# Mutating a nanobody against a helix-turn-helix regulator

The target is a helix-turn-helix transcriptional regulator from a Candidatus Lokiarchaeota archaeon.

Target sequence: METPKKLENMRKELEIISEKTRYKILLTLLASEKSLSFSRLREILPSIPENNLNYHLKILKENNFIKNEKRIGYKRSEPRSFYSLSKKSIDLFDNLGLTAVKEEFQALFKQMT

Starting nanobody, numbered sequentially: QVQLQESGGGLVQPGGSLRLSCAASGDISDLNYLGWYRQSPGKQRELVATINGFGLAFHVYSVKGRFTISRENAKNAWYLQMNSLKPEDTGVYYCHARFAGGIDSWGQGTQVTVSS

Predicted complex (target, then binder):
């Protein structure tokens, strides 16, 4: 079923998501179950400096783990970036059981709702 | 139906090694993945590592390079090899299995204590 080349590609992708900051970003998006603005990500992950957050979001987008969608805010004329998990990320998380770690961030989401 | 039993925990000095085992009883033909979790005092339970049916393994950053999840080909058994142990690795370690149909099984846990 899985070829050696396909397994090697999946291992390379796991290296990208295993980095500490990128893992936290992905779990945050998983637990939210909807897209989040950049400013909302900063509120949920205050320990991550802004430039570092931007850097890791770029890597995740370039590797197709997240989507960046521009939206015009409700009472604003300027577009805002909204981030969500790609289907690739959701499928990878399901395949490896990473969705089970959603509870690790549950206190943050209780605070947000 | 499927029961999981952890073993191999204990007290070890910093820098030491332990090998945890998880044995499954019953039919595991529809297993999707197995993971090791740990819970330290005063903290929420957290993922340590997972392995799926194809042998693809994921390790969280804090243990990557030190811990290795694996499975025994001829047995219903999985392992967590823990090397270069640190005091922050102290906690109760649980194995977890997910089966088809969203069915979960958890072990009762085994204590790992890393202290001088």
């Amino acid at each position: 079923m899985e070829t050696p080349k396909k397994l090697e590609n999946m291992r390379k992708e796991l290296e990208i998501i295993s980095e500490k900051t990128r893992y936290k970003i992905l779990l945050t998006l998983l637990a939210s179950e909807k897209s989040l603005s950049f400013s909302r990500l900063r509120e949920i992950l205050p320990s991550i400096p802004e430039n570092n957050l931007n850097y890791h979001l770029k890597i995740l987008k370039e590797n197709n783990f997240i989507k960046n969608e521009k939206r015009i805010g409700y009472k604003r004329s300027e577009p805002r970036s909204f981030y969500s998990l790609s289907k690739k990320s959701i499928d990878l998380f399901d395949n490896l059981g990473l969705t089970a770690v959603k509870e690790e961030f549950q206190a943050l989401f209780k605070q947000m709702t | 139906q499927v029961q999981l039993q952890e073993s191999g925990g204990g007290l070890v000095q910093p820098g030491g090694s332990l090998r945890l085992s998880c044995a499954a009883s019953g039919d595991i033909s529809d297993l999707n993945y197995l993971g090791w979790y740990r819970q330290s005092p005063g903290k929420q339970r957290e993922l340590v590592a997972t392995i799926n049916g194809f042998g693809l393994a994921f390790h969280v950053y804090s243990v990557k390079g030190r811990f290795t999840i694996s499975r025994e080909n001829a047995k219903n058994a999985w392992y967590l090899q823990m090397n270069s142990l640190k005091p922050e690795d102290t906690g109760v370690y649980y194995c977890h299995a997910r089966f088809a149909g969203g069915i979960d099984s958890w072990g009762q846990g085994t204590q790992v204590t890393v202290s001088s």

All structures and binding outcomes here are computer predictions, not measurements.

## Round 1

Q: Binder Gly102, in CDR3, has no steady target contact. Is p.Gly102Leu better, worse or tied with the starting reference?

A: Far worse in predicted binding, with no reliable pose. Contacts do not explain this; the loop may need glycine's flexibility.

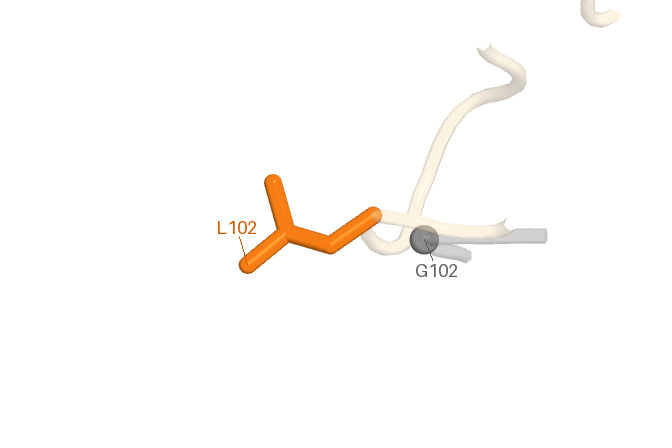
p.Gly102Leu, with no target residue nearby; close-ups show old side chains gray, new ones orange and target residues blue. Throughout, dashed lines are the polar contacts of just the one model drawn; the text follows the consensus of the predictions, so the two can differ.

## Round 2

Q: In CDR2, Gly55 lacks steady contacts, Leu56 touches target Met10, Arg11, Leu14 and Leu96, and Phe58 touches target Leu14, Ile17, Ser18, Tyr23, Leu96 and Leu98. Is binding better after p.Gly55Ala + p.Leu56Asp + p.Phe58Leu, or not?

A: Not. Predicted binding is far worse, and placement uncertain. Adding charge and removing a ring probably suit this greasy patch poorly.

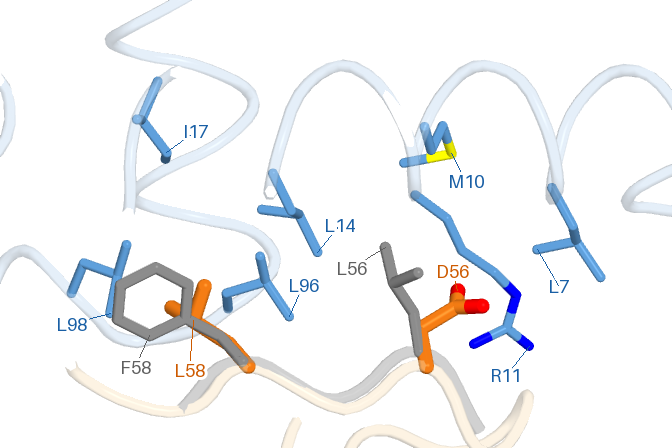
p.Leu56Asp + p.Phe58Leu overlaid near target Met10, Leu14 and Ile17.

## Round 3

Q: CDR1's Tyr33 touches target Leu96 and Gly97; CDR2's Phe54 touches target Glu2. Does p.Tyr33Asn + p.Phe54Leu enhance affinity?

A: Yes, predicted affinity is enhanced, making this the reference. Asn33 hydrogen-bonds to the target backbone at Asn95 and Leu96, and Leu54 adds target Leu7. Some CDR2 contacts disappear, but framework Tyr37 and Gln44 engage. A smaller residue 33 may let the framework settle closer.

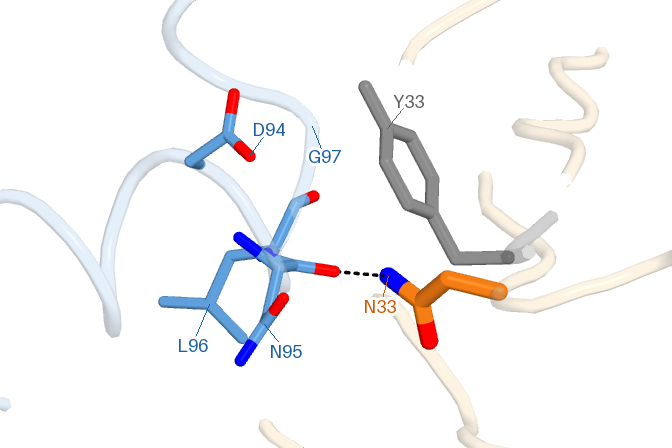
p.Tyr33Asn beside target Asn95, Leu96 and Gly97.

## Round 4

Q: Binder Leu56 rests against the target helix at Met10, Arg11 and Leu14. Does p.Leu56Ile make the nanobody bind better?

A: No, it is predicted to bind far worse. The pose shifts, Ile56 makes no steady contact, and binder Asn33 loses its bond to target Leu96. Branching nearer the backbone may fit poorly alongside the present neighbours.

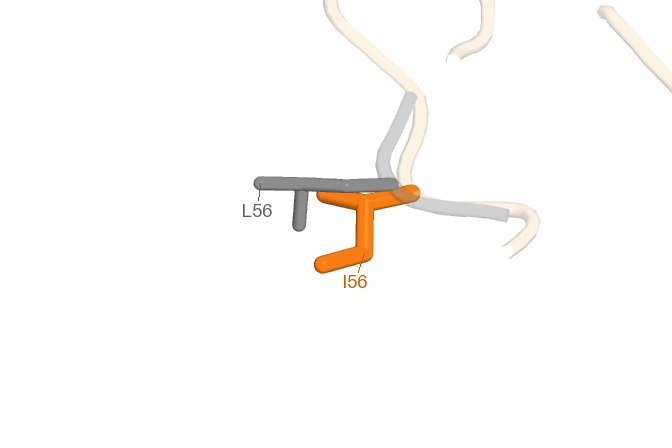
p.Leu56Ile, with no target residue nearby.

## Round 5

Q: Binder Asp30 lacks steady contacts, Leu54 touches target Glu2 and Leu7, and Leu56 touches target Met10, Arg11 and Leu14. Is p.Asp30Asn + p.Leu54Tyr + p.Leu56Ile better, worse or tied?

A: Better in predicted binding, and the new reference. Asn30 stays unengaged, Tyr54 adds a hydrogen bond to target Glu2, and Ile56 meets target Leu7, Met10 and Arg11. Isoleucine fails alone, so its partners matter; perhaps Tyr54 steadies the loop.

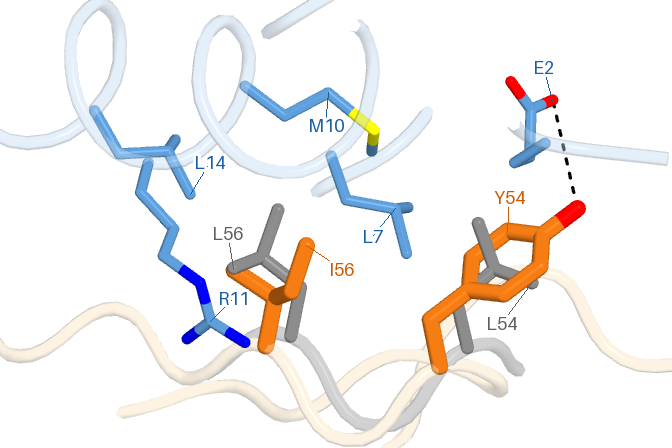
p.Leu54Tyr + p.Leu56Ile beside target Glu2, Leu7, Met10 and Arg11.

## Round 6

Q: Binder Tyr54 touches target Glu2 and Leu7. CDR3's Arg98 salt-bridges target Asp94 and hydrogen-bonds to its backbone and to target Thr99. Is binding better after p.Tyr54Trp + p.Arg98Tyr, or not?

A: Not. Modelled binding is far worse, without a dependable pose. Tyrosine cannot keep the salt bridge, and tryptophan may be too bulky.

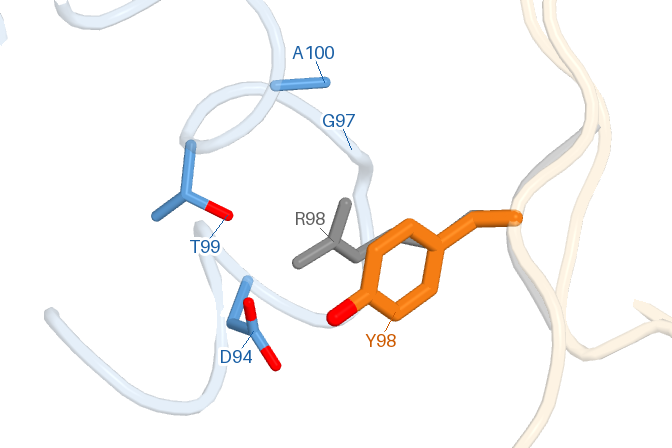
p.Arg98Tyr overlaid near target Asp94 and Thr99.

## Round 7

Q: Binder Thr50 grazes target Leu96, Arg98 bonds to target Asp94 and Thr99, and Asp104 touches target Ala100. Does p.Thr50Val + p.Arg98Tyr + p.Asp104Val enhance affinity?

A: No, predicted affinity is greatly diminished. Val50 meets target Leu96, Tyr98 meets target Gly97, and Val104 only brushes target Ala100. Binder Tyr54 loses its hydrogen bond. The new packing probably cannot replace arginine's polar network.

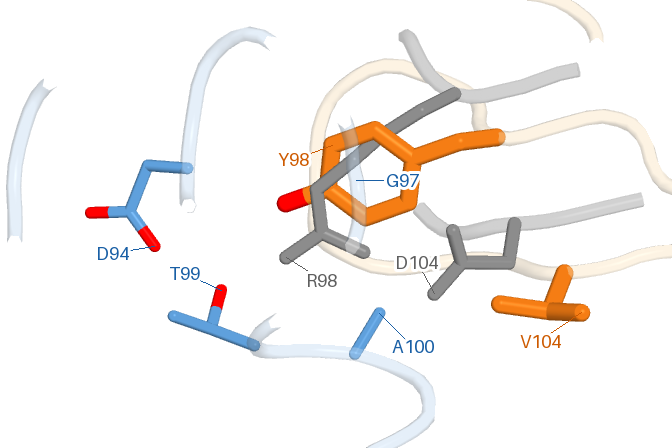
p.Arg98Tyr + p.Asp104Val beside target Asp94, Gly97 and Ala100.

## Round 8

Q: Binder Asn33 bonds to target Asn95's backbone and touches target Leu96; Ala57 skims target Leu14. Does p.Asn33Tyr + p.Ala57Gly improve binding?

A: No, computed binding drops sharply. Tyr33 covers target Leu96 and Gly97, and Gly57 remains marginal. Binder Gln44, Arg45 and Arg98 lose contacts, suggesting that the ring props the interface apart.

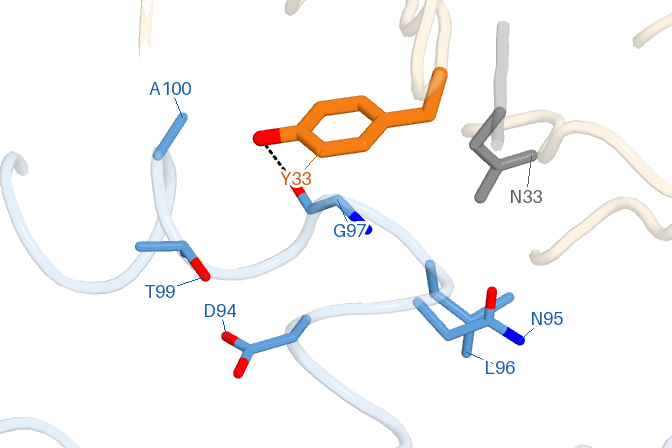
p.Asn33Tyr beside target Asn95, Leu96 and Gly97.

## Round 9

Q: Binder Tyr54 bonds to target Glu2, Ile56 touches target Leu7, Met10 and Arg11, and Arg98 holds target Asp94 and Thr99. Is p.Tyr54Arg + p.Ile56Phe + p.Arg98Lys better, worse or tied?

A: Far worse by prediction, with no settled placement. Lysine keeps the charge but lacks arginine's forked hydrogen-bonding group, though either CDR2 mutation could also be responsible.

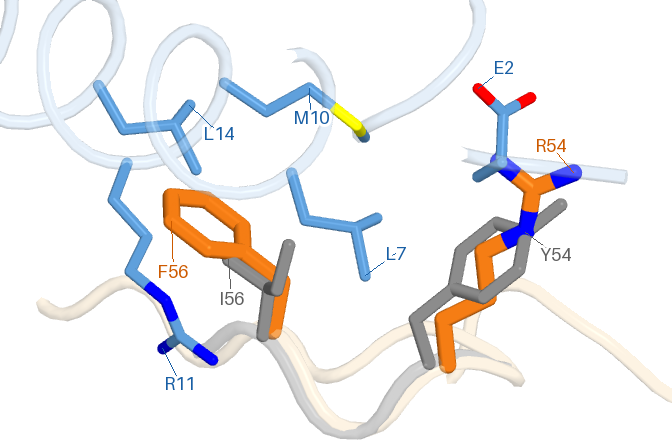
p.Tyr54Arg + p.Ile56Phe overlaid near target Glu2, Leu7 and Arg11.

## Round 10

Q: Binder Asn32 has no steady partner, and Thr50 grazes target Leu96. Is binding better after p.Asn32Tyr + p.Thr50Tyr, or not?

A: Not. It is predicted to be far worse, and no trustworthy pose emerges. Position 50 may lack room for a ring.

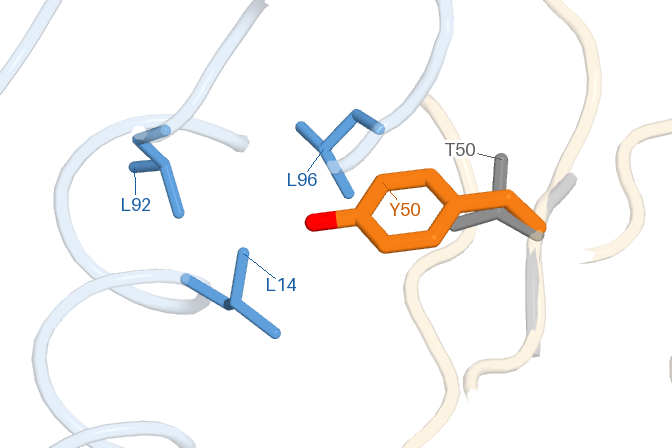
p.Thr50Tyr overlaid near target Leu14, Leu92 and Leu96.

## Round 11

Q: Binder Asn33 bonds to target Asn95, Asn52 brushes target Met10, and Tyr54 bonds to target Glu2. Does p.Asn33Thr + p.Asn52Gln + p.Tyr54Trp enhance affinity?

A: No, expected affinity is much diminished, and the pose uncertain. Both Trp54 variants fare badly, which suggests crowding, but neither isolates that mutation.

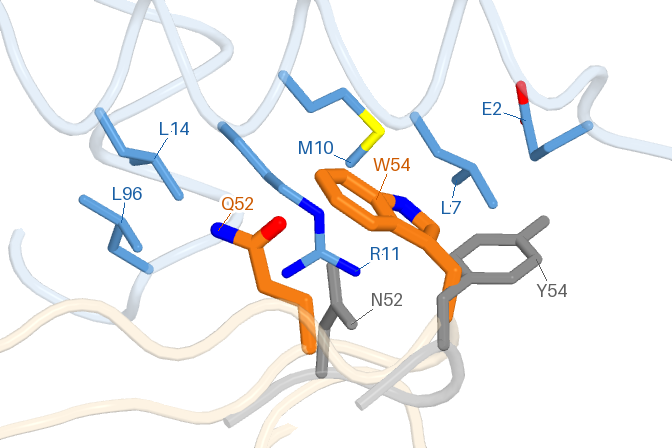
p.Asn52Gln + p.Tyr54Trp overlaid near target Glu2, Leu7 and Met10.

## Round 12

Q: Binder Ile56 touches target Leu7, Met10 and Arg11; Phe58 touches target Leu14, Ile17, Ser18, Tyr23 and Leu96. Does p.Ile56Thr + p.Phe58Gly make the nanobody bind better?

A: No, it is modelled to bind far worse and cannot be reliably placed. The pair likely strips away too much hydrophobic surface.

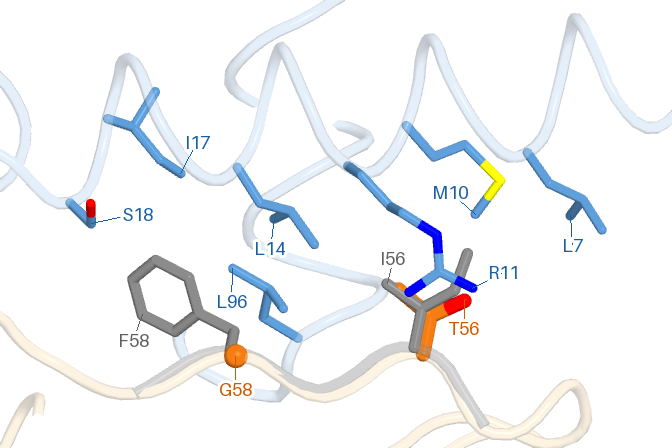
p.Ile56Thr + p.Phe58Gly overlaid near target Met10, Leu14 and Ile17.

## Round 13

Q: Binder Asn33 lies against target Asn95 and Leu96, bonding to the former's backbone. Is p.Asn33Val better, worse or tied?

A: Better in predicted binding, so it becomes the reference. Val33 rests on target Leu96 without the hydrogen bond. A compact nonpolar group probably suits that leucine and costs less to bury than an amide.

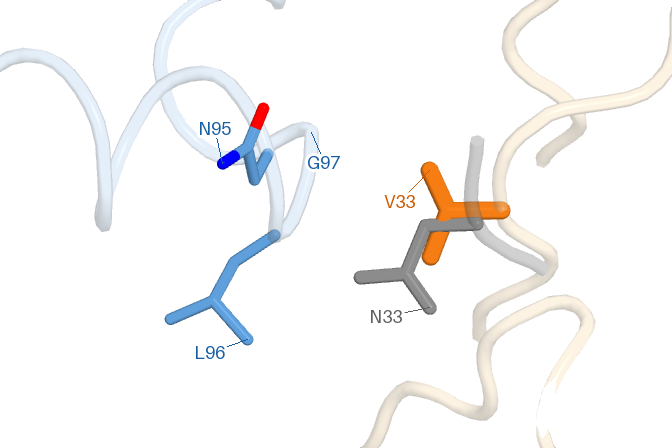
p.Asn33Val beside target Asn95, Leu96 and Gly97.

## Round 14

Q: Binder Val33 touches target Leu96, and Asn52 skims target Met10. Is binding better after p.Val33Ser + p.Asn52Phe, or not?

A: Not. Computed binding is far worse, with no dependable pose. Serine may sacrifice nonpolar contact, while phenylalanine may crowd the target helix.

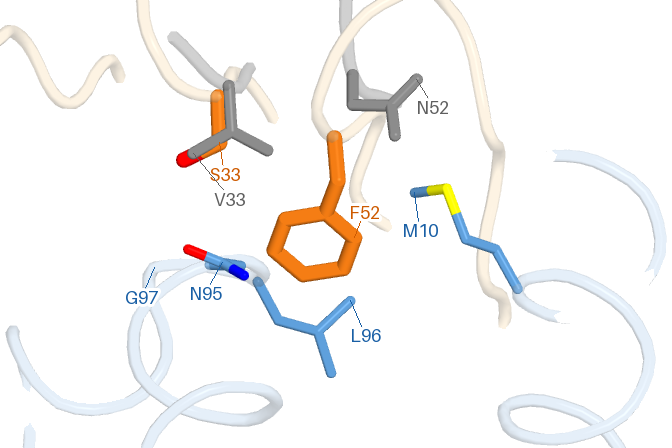
p.Val33Ser + p.Asn52Phe overlaid near target Met10 and Leu96.

## Round 15

Q: Binder Val33 touches target Leu96, Tyr54 now touches only target Leu7, and Phe58 fills the patch around target Leu14 and Ile17. Does p.Val33Tyr + p.Tyr54Phe + p.Phe58Tyr enhance affinity?

A: No, predicted affinity is greatly diminished, and placement unclear. Bulk at 33 or a buried hydroxyl at 58 could be responsible.

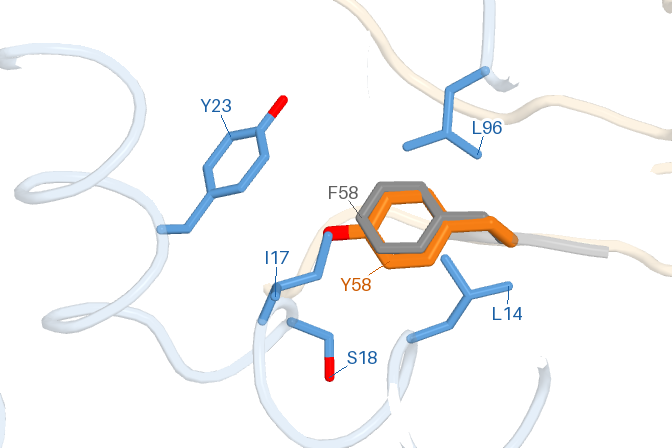
p.Phe58Tyr overlaid near target Leu14, Ile17 and Tyr23.

## Round 16

Q: Binder Asn30 and Gly53 lack steady contacts, while Val33 touches target Leu96. Does p.Asn30Asp + p.Val33Tyr + p.Gly53Ser improve binding?

A: No, predicted binding falls steeply. Asp30 and Ser53 remain unengaged. Tyr33 covers target Leu96 and Gly97, but binder Arg98 loses its bonds to target Asp94. As in round 8, the ring may displace useful contacts.

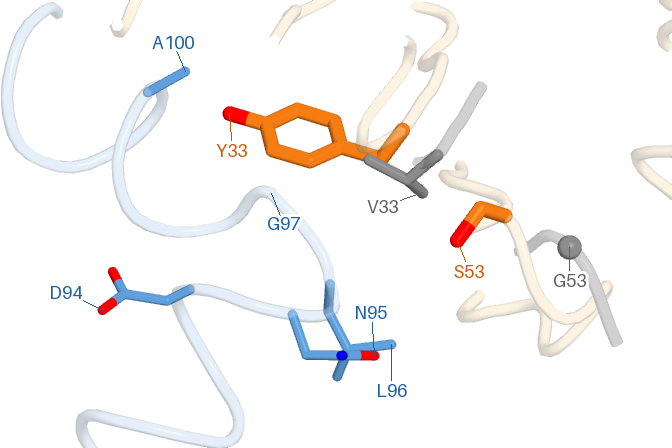
p.Val33Tyr + p.Gly53Ser with target Asp94, Leu96 and Gly97.

## Round 17

Q: Binder Asp104, in CDR3, just reaches target Ala100. Is p.Asp104Phe better, worse or tied?

A: Far worse by prediction. Phe104 finds no steady partner, binder Arg98 leaves target Gly97, and binder Trp106 leaves target Val101. Aspartate may help by organising CDR3.

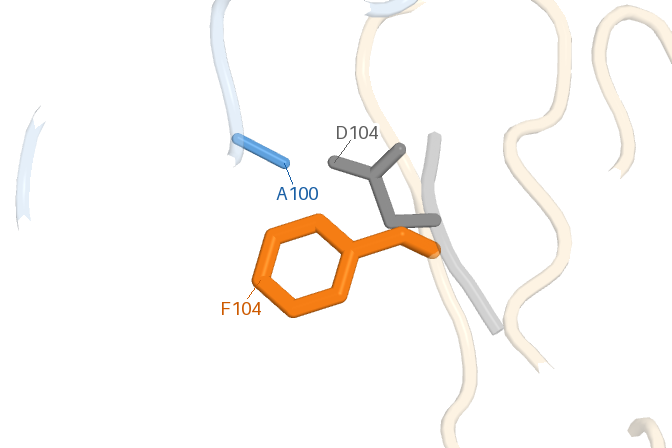
p.Asp104Phe near target Ala100.

## Round 18

Q: Binder Tyr54 touches target Leu7, His59 grazes target Ser18, and Asp104 grazes target Ala100. Is binding better after p.Tyr54Ile + p.His59Tyr + p.Asp104Arg, or not?

A: Not. Modelled binding is far worse. Ile54 disengages, Tyr59 stays marginal, and Arg104 rests on target Ala100. Despite gains elsewhere, binder Tyr37 loses its hydrogen bond, Arg45 its salt bridge and Gln44 its packing. These framework losses probably outweigh the gains.

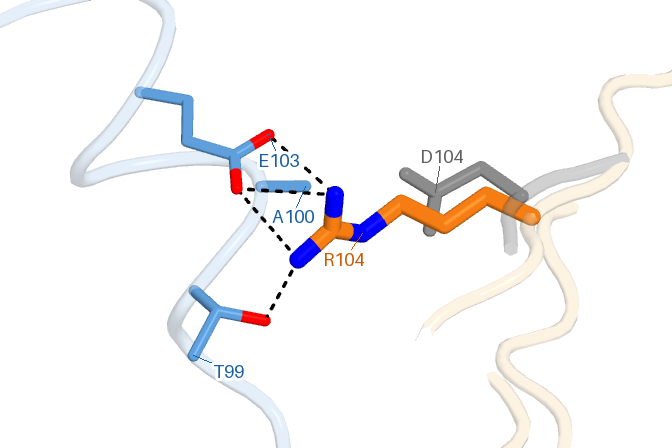
p.Asp104Arg near target Thr99, Ala100 and Glu103.

## What the target wants

The best design comes from round 13 and is predicted to bind far better than the start. It carries p.Asp30Asn + p.Tyr33Val + p.Phe54Tyr + p.Leu56Ile.

Final sequence: QVQLQESGGGLVQPGGSLRLSCAASGDISNLNVLGWYRQSPGKQRELVATINGYGIAFHVYSVKGRFTISRENAKNAWYLQMNSLKPEDTGVYYCHARFAGGIDSWGQGTQVTVSS

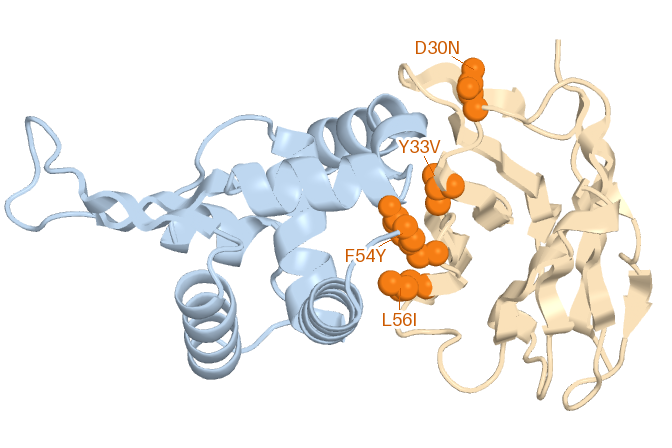
The final complex, with the target pale blue, the binder pale orange and mutated side chains as orange spheres.

The predictions favor a largely hydrophobic CDR2 face: Tyr54 on target Leu7, Ile56 on target Leu7, Met10 and Arg11, and Phe58 among target Leu14, Ile17, Tyr23 and Leu96. Ile56 is favored only in company with Tyr54 and Asn30. They also favor compact, nonpolar Val33 against target Leu96, positively charged Arg98 facing target Asp94, and aspartate at binder position 104.

The unmutated framework shares the modelled interface. Tyr37 bonds to target Gly97's backbone, Trp106 touches target Val101, and Arg45 and Lys64 form salt bridges with target Glu104 and Glu15, respectively.

The predictions disfavor tyrosine at binder position 33, rings at 50, 52 or 104, small or polar replacements at 56 and 58, and loss of Arg98, although most of these warnings rest on combined mutations.